Designing a minibinder against an archaeal RNA methyltransferase

The surface this binder covers is mostly helical, a stretch of nonpolar and aromatic side chains bordered by arginines and glutamates. It belongs to the putative ribosomal RNA large subunit methyltransferase H from Archaea, and our 69-residue minibinder meets it with two helices and a loop.

Target sequence: MGRITVHLHGRPKERSMADAMDLYLARLRQRGVRVQAHPAKTSLKAYVEAPPEGSHRVLLDEGGDLLDSLEFAERLRSWTLGSGDVHLMVGPPDGWGDQGGNLPRLSLSRLTMPHELAGVVLLEQVYRATEIHRGTAYHRGGA

Starting binder: GEERNPSGLTKEELEQDEKDREELFAAFIKALVDYFKKQGVSDVEIDEIVKNAQKQLIKYLEAIKKLNQ

In silico complex, binder last:
Amino acid sequence: MGRITVHLHGRPKERSMADAMDLYLARLRQRGVRVQAHPAKTSLKAYVEAPPEGSHRVLLDEGGDLLDSLEFAERLRSWTLGSGDVHLMVGPPDGWGDQGGNLPRLSLSRLTMPHELAGVVLLEQVYRATEIHRGTAYHRGGA
Amino acid sequence: GEERNPSGLTKEELEQDEKDREELFAAFIKALVDYFKKQGVSDVEIDEIVKNAQKQLIKYLEAIKKLNQ
């Protein structure tokens, strides 16, 4: 099963966001999820190209396919069953510009979400997906 | 055939997952509330945001129950 890496552009400045992020990181690390924070000055091109070649890259974008938690978990499962690493990339403050080309784009909320919250929301949604995967894997293990 | 509990996790694992989920969700809600309060969003709108987040959590927990039955 491929590994999930969450990419963040910049860092949250609000204490409660940073606290929530740290808590999610601790729990997700135990489930094999990695988080890579990129400096705020990282160019869009460098950010999009940071994941290794051959890995599956997915961009979080307000204009992407809108998914609820179950749909997101199913999509993640499909990508990780393909045995490649999956890289989920939070949109930078100014968006993607002309970067990312044909990479898949997802949206995880109907709310127009400030960039500073998008990272925490993504981590929360990834955590839900890992719970669904744990339940499904154990259930199917007997059948 | 399931040879373990319905979710495939031990009772202890289920209890720990539930505790972790509650702690994580509380931290998430606090981050949402604090952020939107700082942006000047009204209490009414913040309550709606929190309510929607809770509804999505409930929907997702129901889906997990269905998968484990």

Every structure and every change in binding here is computed, not measured. Each variant adds mutations to the template, the best binder so far, and is compared with it.

1. Does R21K weaken predicted binding? In the binder's first helix, R21 forms a salt bridge with target E131. Result: Yes, the model gives a weaker binder, and arginine stays. Lysine keeps the bridge and lies against target Y127, while binder D17 loses its bridge to target R31. These contacts do not clearly explain the loss.

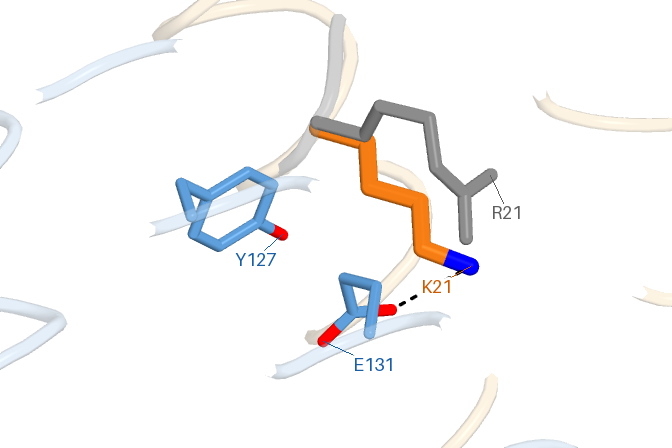
R21K beside target Y127 and E131, with the old side chain gray, the new one orange and target residues blue. These views use one predicted model apiece and draw its polar contacts as dashes; a bond that most other predictions lack is treated as absent in the text.

2. Binder S7, in the loop, only grazes target R134, G135, Y138 and H139. After S7A, is binding expected to be more or less avid? Result: Apparently neither, so the template stands. Alanine finds no steady contact, and the serine probably contributes little to begin with.

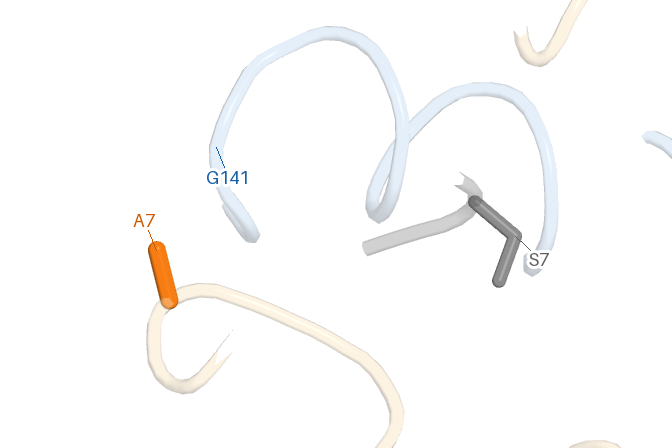
S7A near target G141, with the old binder laid onto the new pose.

3. In the binder's second helix, L57 scarcely reaches target R128. How does L57Y affect the computed favorability of binding? Result: It goes up, and Y57 joins the template. The tyrosine only brushes target E124 and R128, but binder I64 and L67 gain contacts with target E131 and I132, respectively, as binder L9 leaves target Y138. The benefit may be indirect, with the larger ring adjusting how the helix sits.

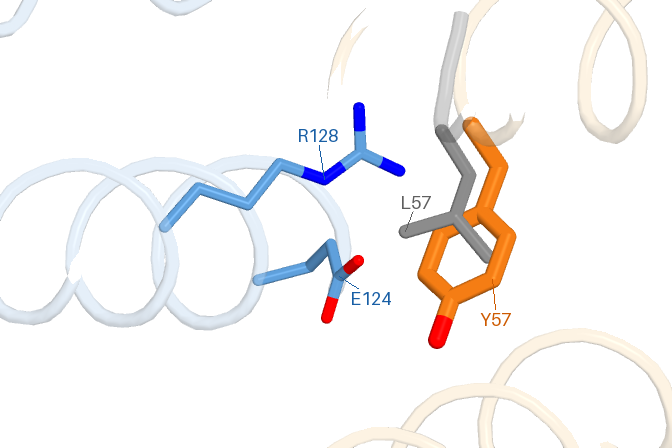
L57Y beside target E124 and R128.

4. On this new template, binder S7 still skims target R134, G135, Y138 and H139. Does S7A now make a better or a worse binder? Result: Neither; the prediction stays comparable, and serine remains. Alanine rests against target Y138 while binder L67 loses target T136, possibly an even trade.

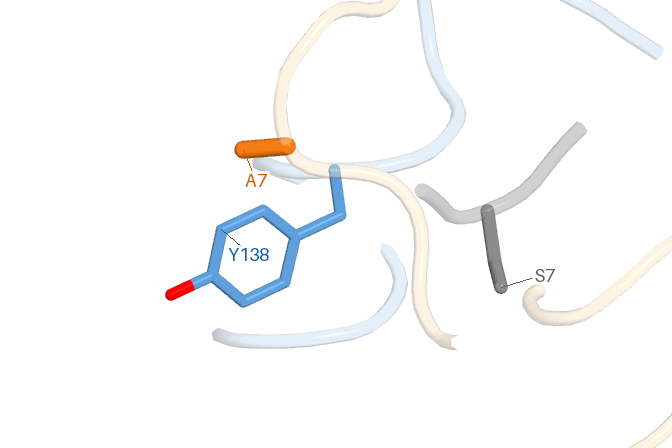
S7A near target Y138, with the old binder laid onto the new pose.

5. Might Y60L make a weaker binder? Y60, on the second helix, lies against target R128, E131 and I132 and hydrogen-bonds to that glutamate. Result: Yes, predicted binding weakens, and tyrosine is kept. Leucine retains target R128 and I132 but loses E131. Shorter and lacking a hydroxyl, it probably serves this partly charged patch less well.

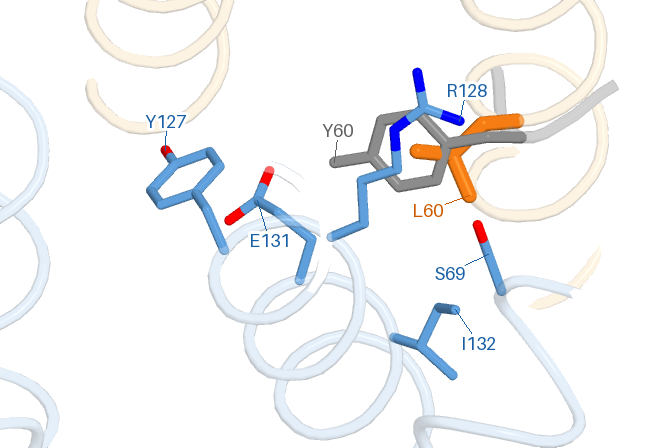
Y60L among target Y127, R128, E131 and I132.

6. Binder L24, on the first helix, nestles among target L23, Y24, R27 and Y127, with a backbone hydrogen bond to target Y24. Does L24V bind more or less avidly? Result: Modelled binding looks unchanged, and leucine stays. Valine gives up target R27 but keeps the rest, suggesting that a smaller aliphatic side chain is enough here.

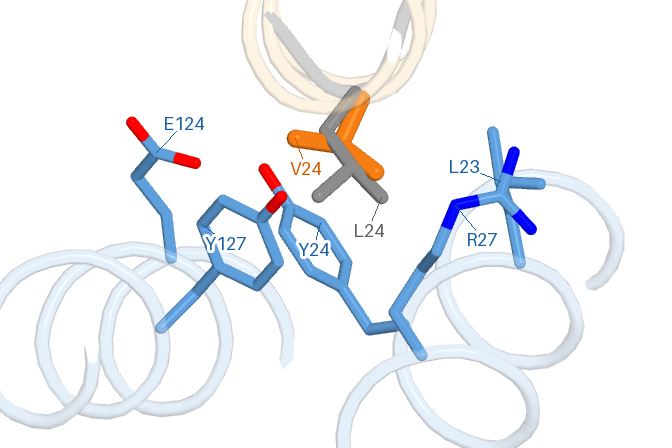
L24V among target L23, Y24, R27 and Y127.

7. What does L9F+Q56D do to the favorability of binding? Binder L9, in the loop, hardly meets target R134, and Q56, on the second helix, hardly meets target R128. Result: It rises in the model, and both mutations are carried forward. F9 now leans on target R134, D56 forms a salt bridge with target R128, and binder L67 gains packing and a backbone hydrogen bond with target H139. An aromatic face and a carboxylate both suit arginine, so either mutation could be responsible.

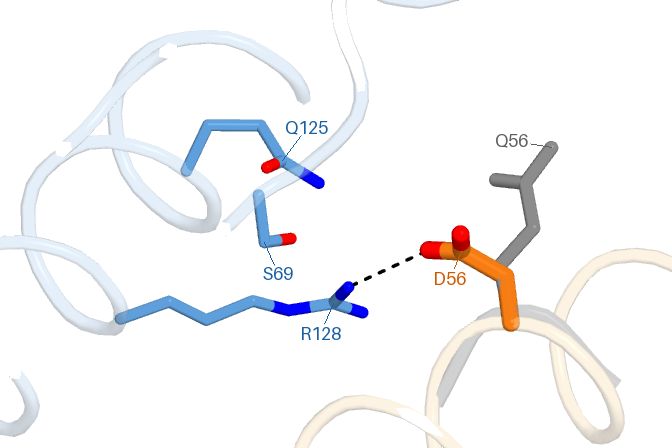
Q56D beside target S69, Q125 and R128.

8. Binder Y57 makes only glancing contact with target E124 and R128. Is the binder better or worse with Y57L, which restores the original residue? Result: Far worse, by prediction, so Y57 stays. Leucine also touches the target only lightly, but the pose shifts: binder D56 loses its bridge to target R128, and binder A63 and I64 part from target L70 and E131. The tyrosine seems to hold the second helix where its neighbors can engage.

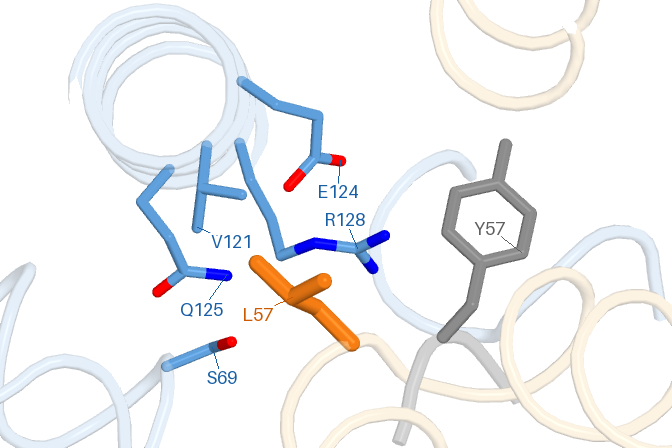
Y57L near target V121, E124, Q125 and R128.

9. Binder D20, on the first helix, forms a salt bridge with target R27, while binder L24 sits among target L23, Y24, R27 and Y127. Would D20I+L24I weaken binding? Result: It is not weaker in the model, just equivalent, and neither mutation is kept. I20 touches target R27 without the bridge, and I24 holds target Y24, R27 and Y127. Nonpolar packing may make up for the lost charge pair.

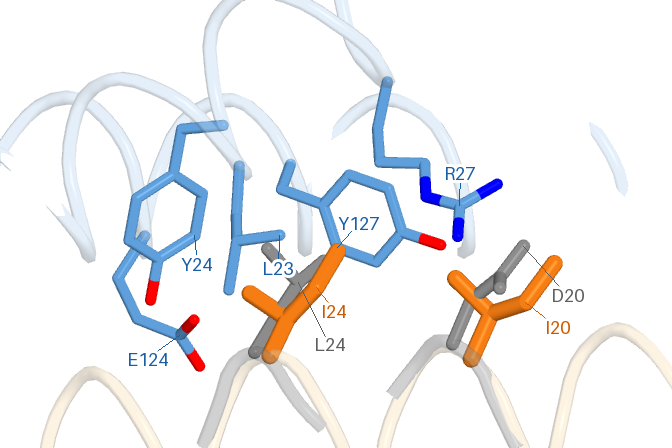
D20I+L24I beside target L23, Y24, R27 and Y127.

10. L24D puts a charge into that same cluster of target L23, Y24, R27 and Y127. Is predicted binding more or less avid? Result: Less avid, it seems, and the template is unchanged. Aspartate gains a salt bridge with target R27 but loses target L23 and Y127. The bridge probably cannot repay the lost packing and the cost of stripping water from a carboxylate.

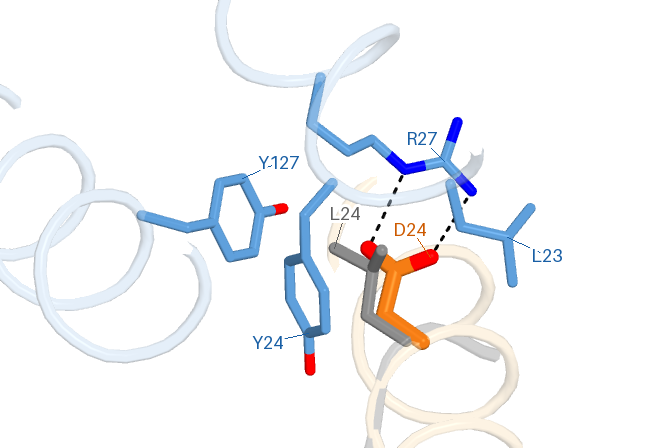
L24D among target L23, Y24, R27 and Y127.

11. Binder D56 pairs its charge with target R128. How does the favorability of binding respond to D56S? Result: It is essentially unaffected in the calculation, and aspartate stays. Serine hydrogen-bonds to the same arginine, so a polar partner appears sufficient, even without a full charge.

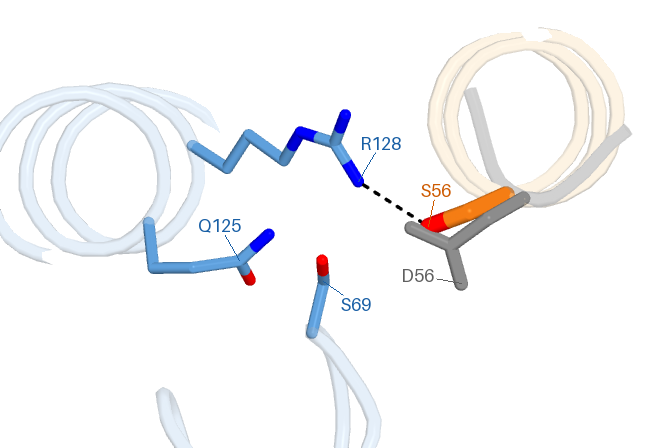
D56S beside target S69, Q125 and R128.

12. Binder S7 now just brushes target Y138. With F9 nearby in the binder's loop, does S7A give a better or a worse binder? Result: Neither; predicted binding is comparable, and serine is retained. Alanine only skims target Y138 and G142, as we might expect of a position on the fringe of the interface.

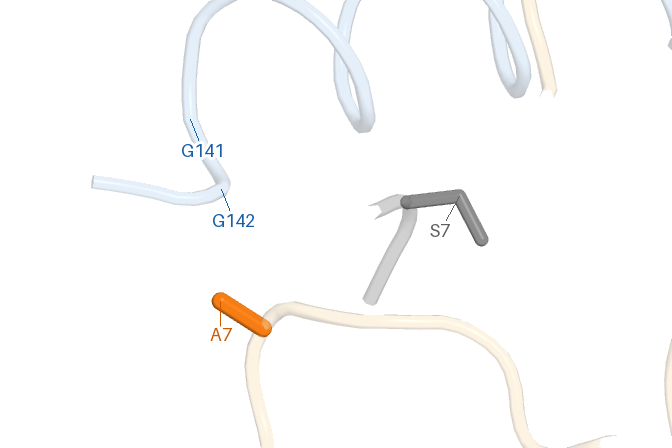
S7A near target G141 and G142, with the old binder laid onto the new pose.

13. On the first helix, binder A27 rests on target A20. Does the larger, charged side chain of A27E weaken binding? Result: No, the two are computed to be about equivalent, and alanine stays. Glutamate keeps target A20 and adds target L23. Its methylene groups can presumably pack while its charge remains exposed to water.

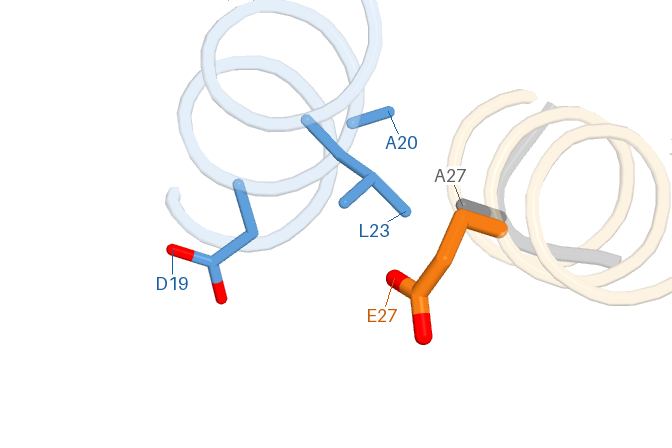
A27E beside target D19, A20 and L23.

14. Return to binder L24 and its target neighbors L23, Y24, R27 and Y127. After L24H, does the binder hold on more or less avidly? Result: Less avidly, the model suggests, so leucine remains. Histidine keeps all four contacts and even adds a hydrogen bond to target R27. The contacts alone do not explain the loss, though a polar ring may suit this largely nonpolar site less well than an aliphatic chain.

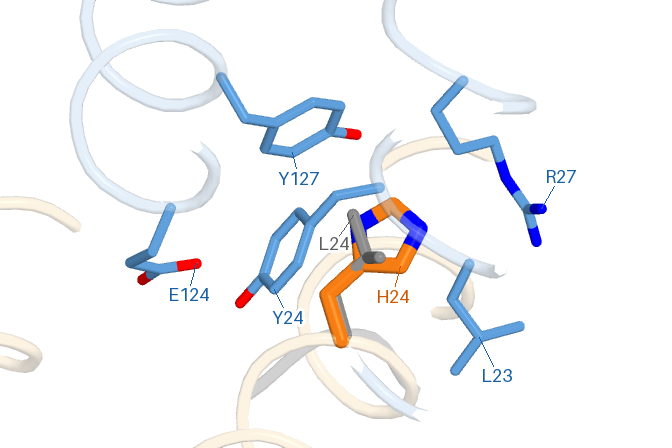
L24H among target L23, Y24, R27 and Y127.

15. Binder R21 lies against target E131 and forms a salt bridge with it. What happens to the favorability of binding with R21P? Result: It is predicted to stay about level, and arginine is kept. Proline barely reaches target Y127 and E131, and binder F9 and D17 lose their respective contacts with target R134 and R31. Why proline, usually poor in a helix, is tolerated when lysine is not remains unexplained, but the bridge appears dispensable.

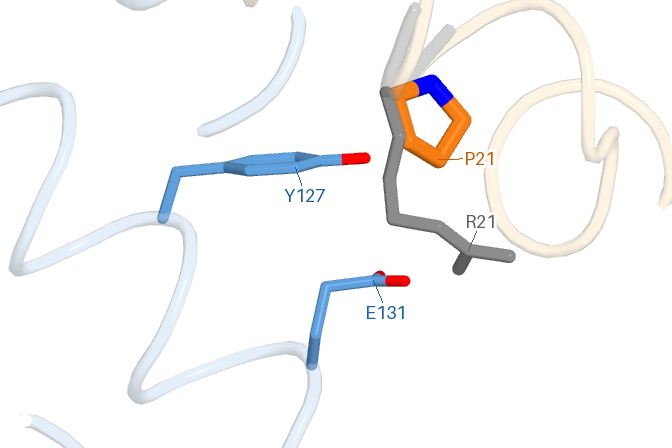
R21P beside target Y127 and E131.

16. Binder D34, on the first helix, hydrogen-bonds to target S16 and sits near the like charge of target E14. Would you expect a better or a worse binder from D34R? Result: Neither; it is modelled as comparable and is not adopted. Arginine forms a salt bridge with target E14, but the hydrogen bond goes, and binder K30 loses target S16. The gains and losses may cancel.

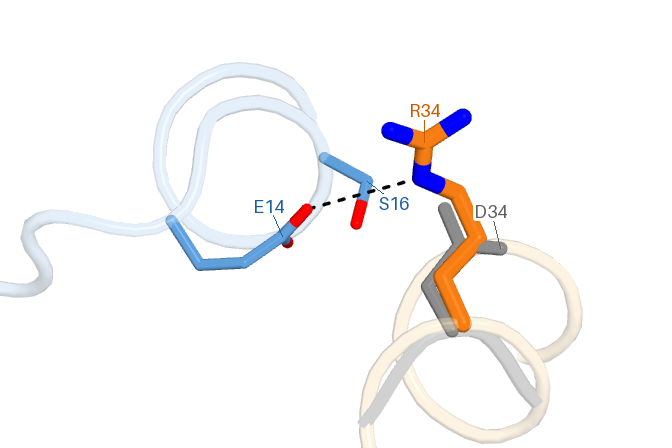
D34R beside target E14 and S16.

17. Binder A31, also on the first helix, sits against target S16 and M17. Is the binder any weaker with A31D? Result: Yes, far weaker by prediction, and alanine stays. Aspartate adds a hydrogen bond to target S16, yet binder E23, A27 and K30 lose their packing against target L23, A20 and S16, respectively. A charge in this close fit probably disturbs the seating of several helical turns.

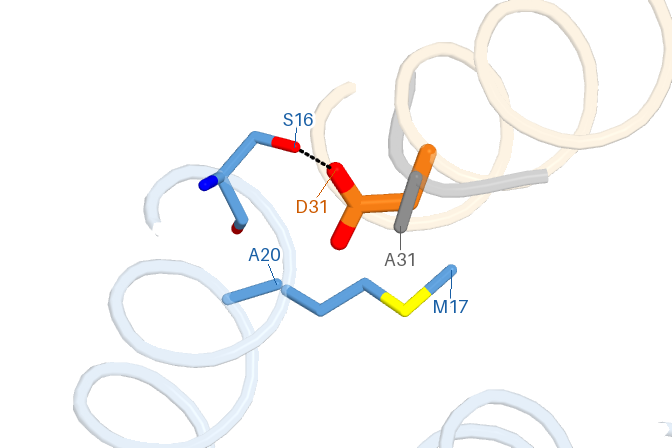
A31D beside target S16, M17 and A20.

18. On the same helix, binder F28 covers target Y24, V120 and V121, while A31 meets target S16 and M17. Does F28D+A31Y bind more or less avidly? Result: Less avidly in the model, and both mutations are dropped. Y31 extends to target A20, L117 and V120. D28 hydrogen-bonds to target Y24 but loses both valines and approaches the negative charge of target E124. Losing the phenylalanine is a plausible cause, although this variant cannot separate the two effects.

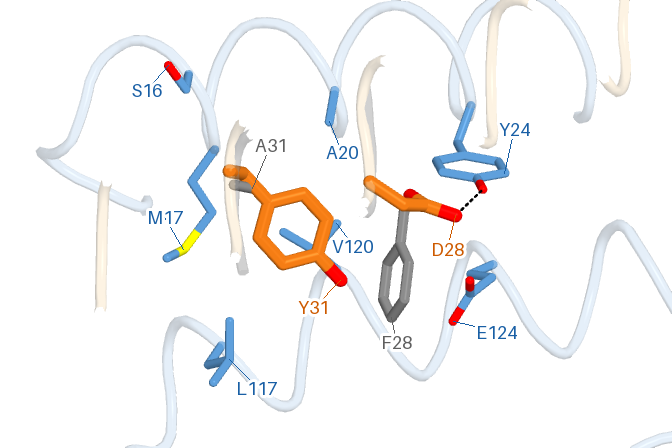
F28D+A31Y among target M17, A20, Y24, L117, V120 and E124.

19. On the second helix, binder A63 touches target L70. How is the favorability of binding affected by A63I? Result: It is predicted to go up, and I63 enters the template. Isoleucine settles against target I132 instead, while binder Y35 loses target M17. The larger branched side chain probably improves the nonpolar packing around target I132.

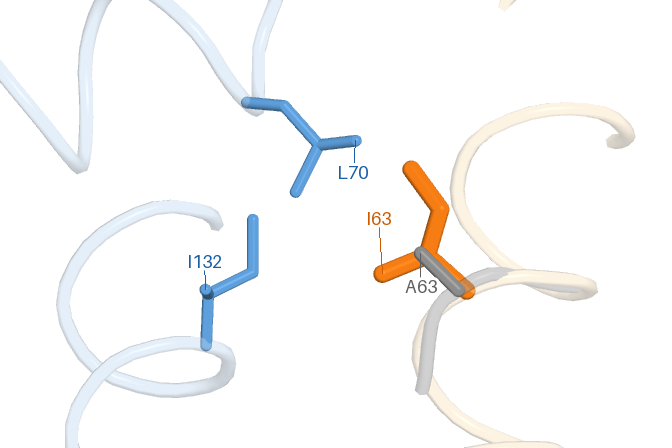
A63I beside target L70 and I132.

The best design overall is this last template, which carries L9F+Q56D+L57Y+A63I. It is predicted to bind far better than the starting design, and its interface is modelled with confidence.

Final binder: GEERNPSGFTKEELEQDEKDREELFAAFIKALVDYFKKQGVSDVEIDEIVKNAQKDYIKYLEIIKKLNQ

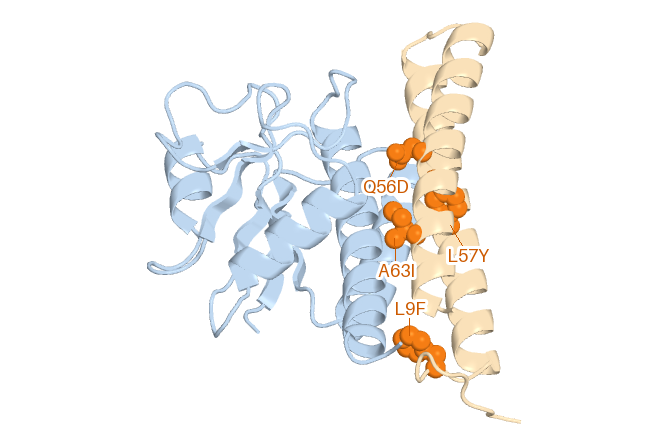
The final complex, with the target pale blue, the binder pale orange and side chains that differ from the start as orange spheres.

What, then, does this target want from a binder? Along the first helix, the predictions favor a nonpolar face: an aliphatic residue at binder position 24 against target L23, Y24 and Y127, alanine at 31 against target M17, and probably phenylalanine at 28 over target V120 and V121. Binder Y35 and F36 extend that face to target L117, though neither is varied here.

Along the second helix, they favor tyrosine over leucine at both 57 and 60, even though 57 hardly touches the target, and isoleucine at 63 against target I132. Aspartate or serine at binder position 56 can partner target R128, and phenylalanine at 9 may help against target R134. Binder positions 7, 27 and 34 accept the mutations tried without gaining from them.

The predictions argue against aspartate at binder positions 24 and 31, histidine at 24, lysine at 21 and the pair F28D+A31Y. On this surface, they favor preserving nonpolar packing and the seating of both helices over adding a hydrogen bond or salt bridge at their expense.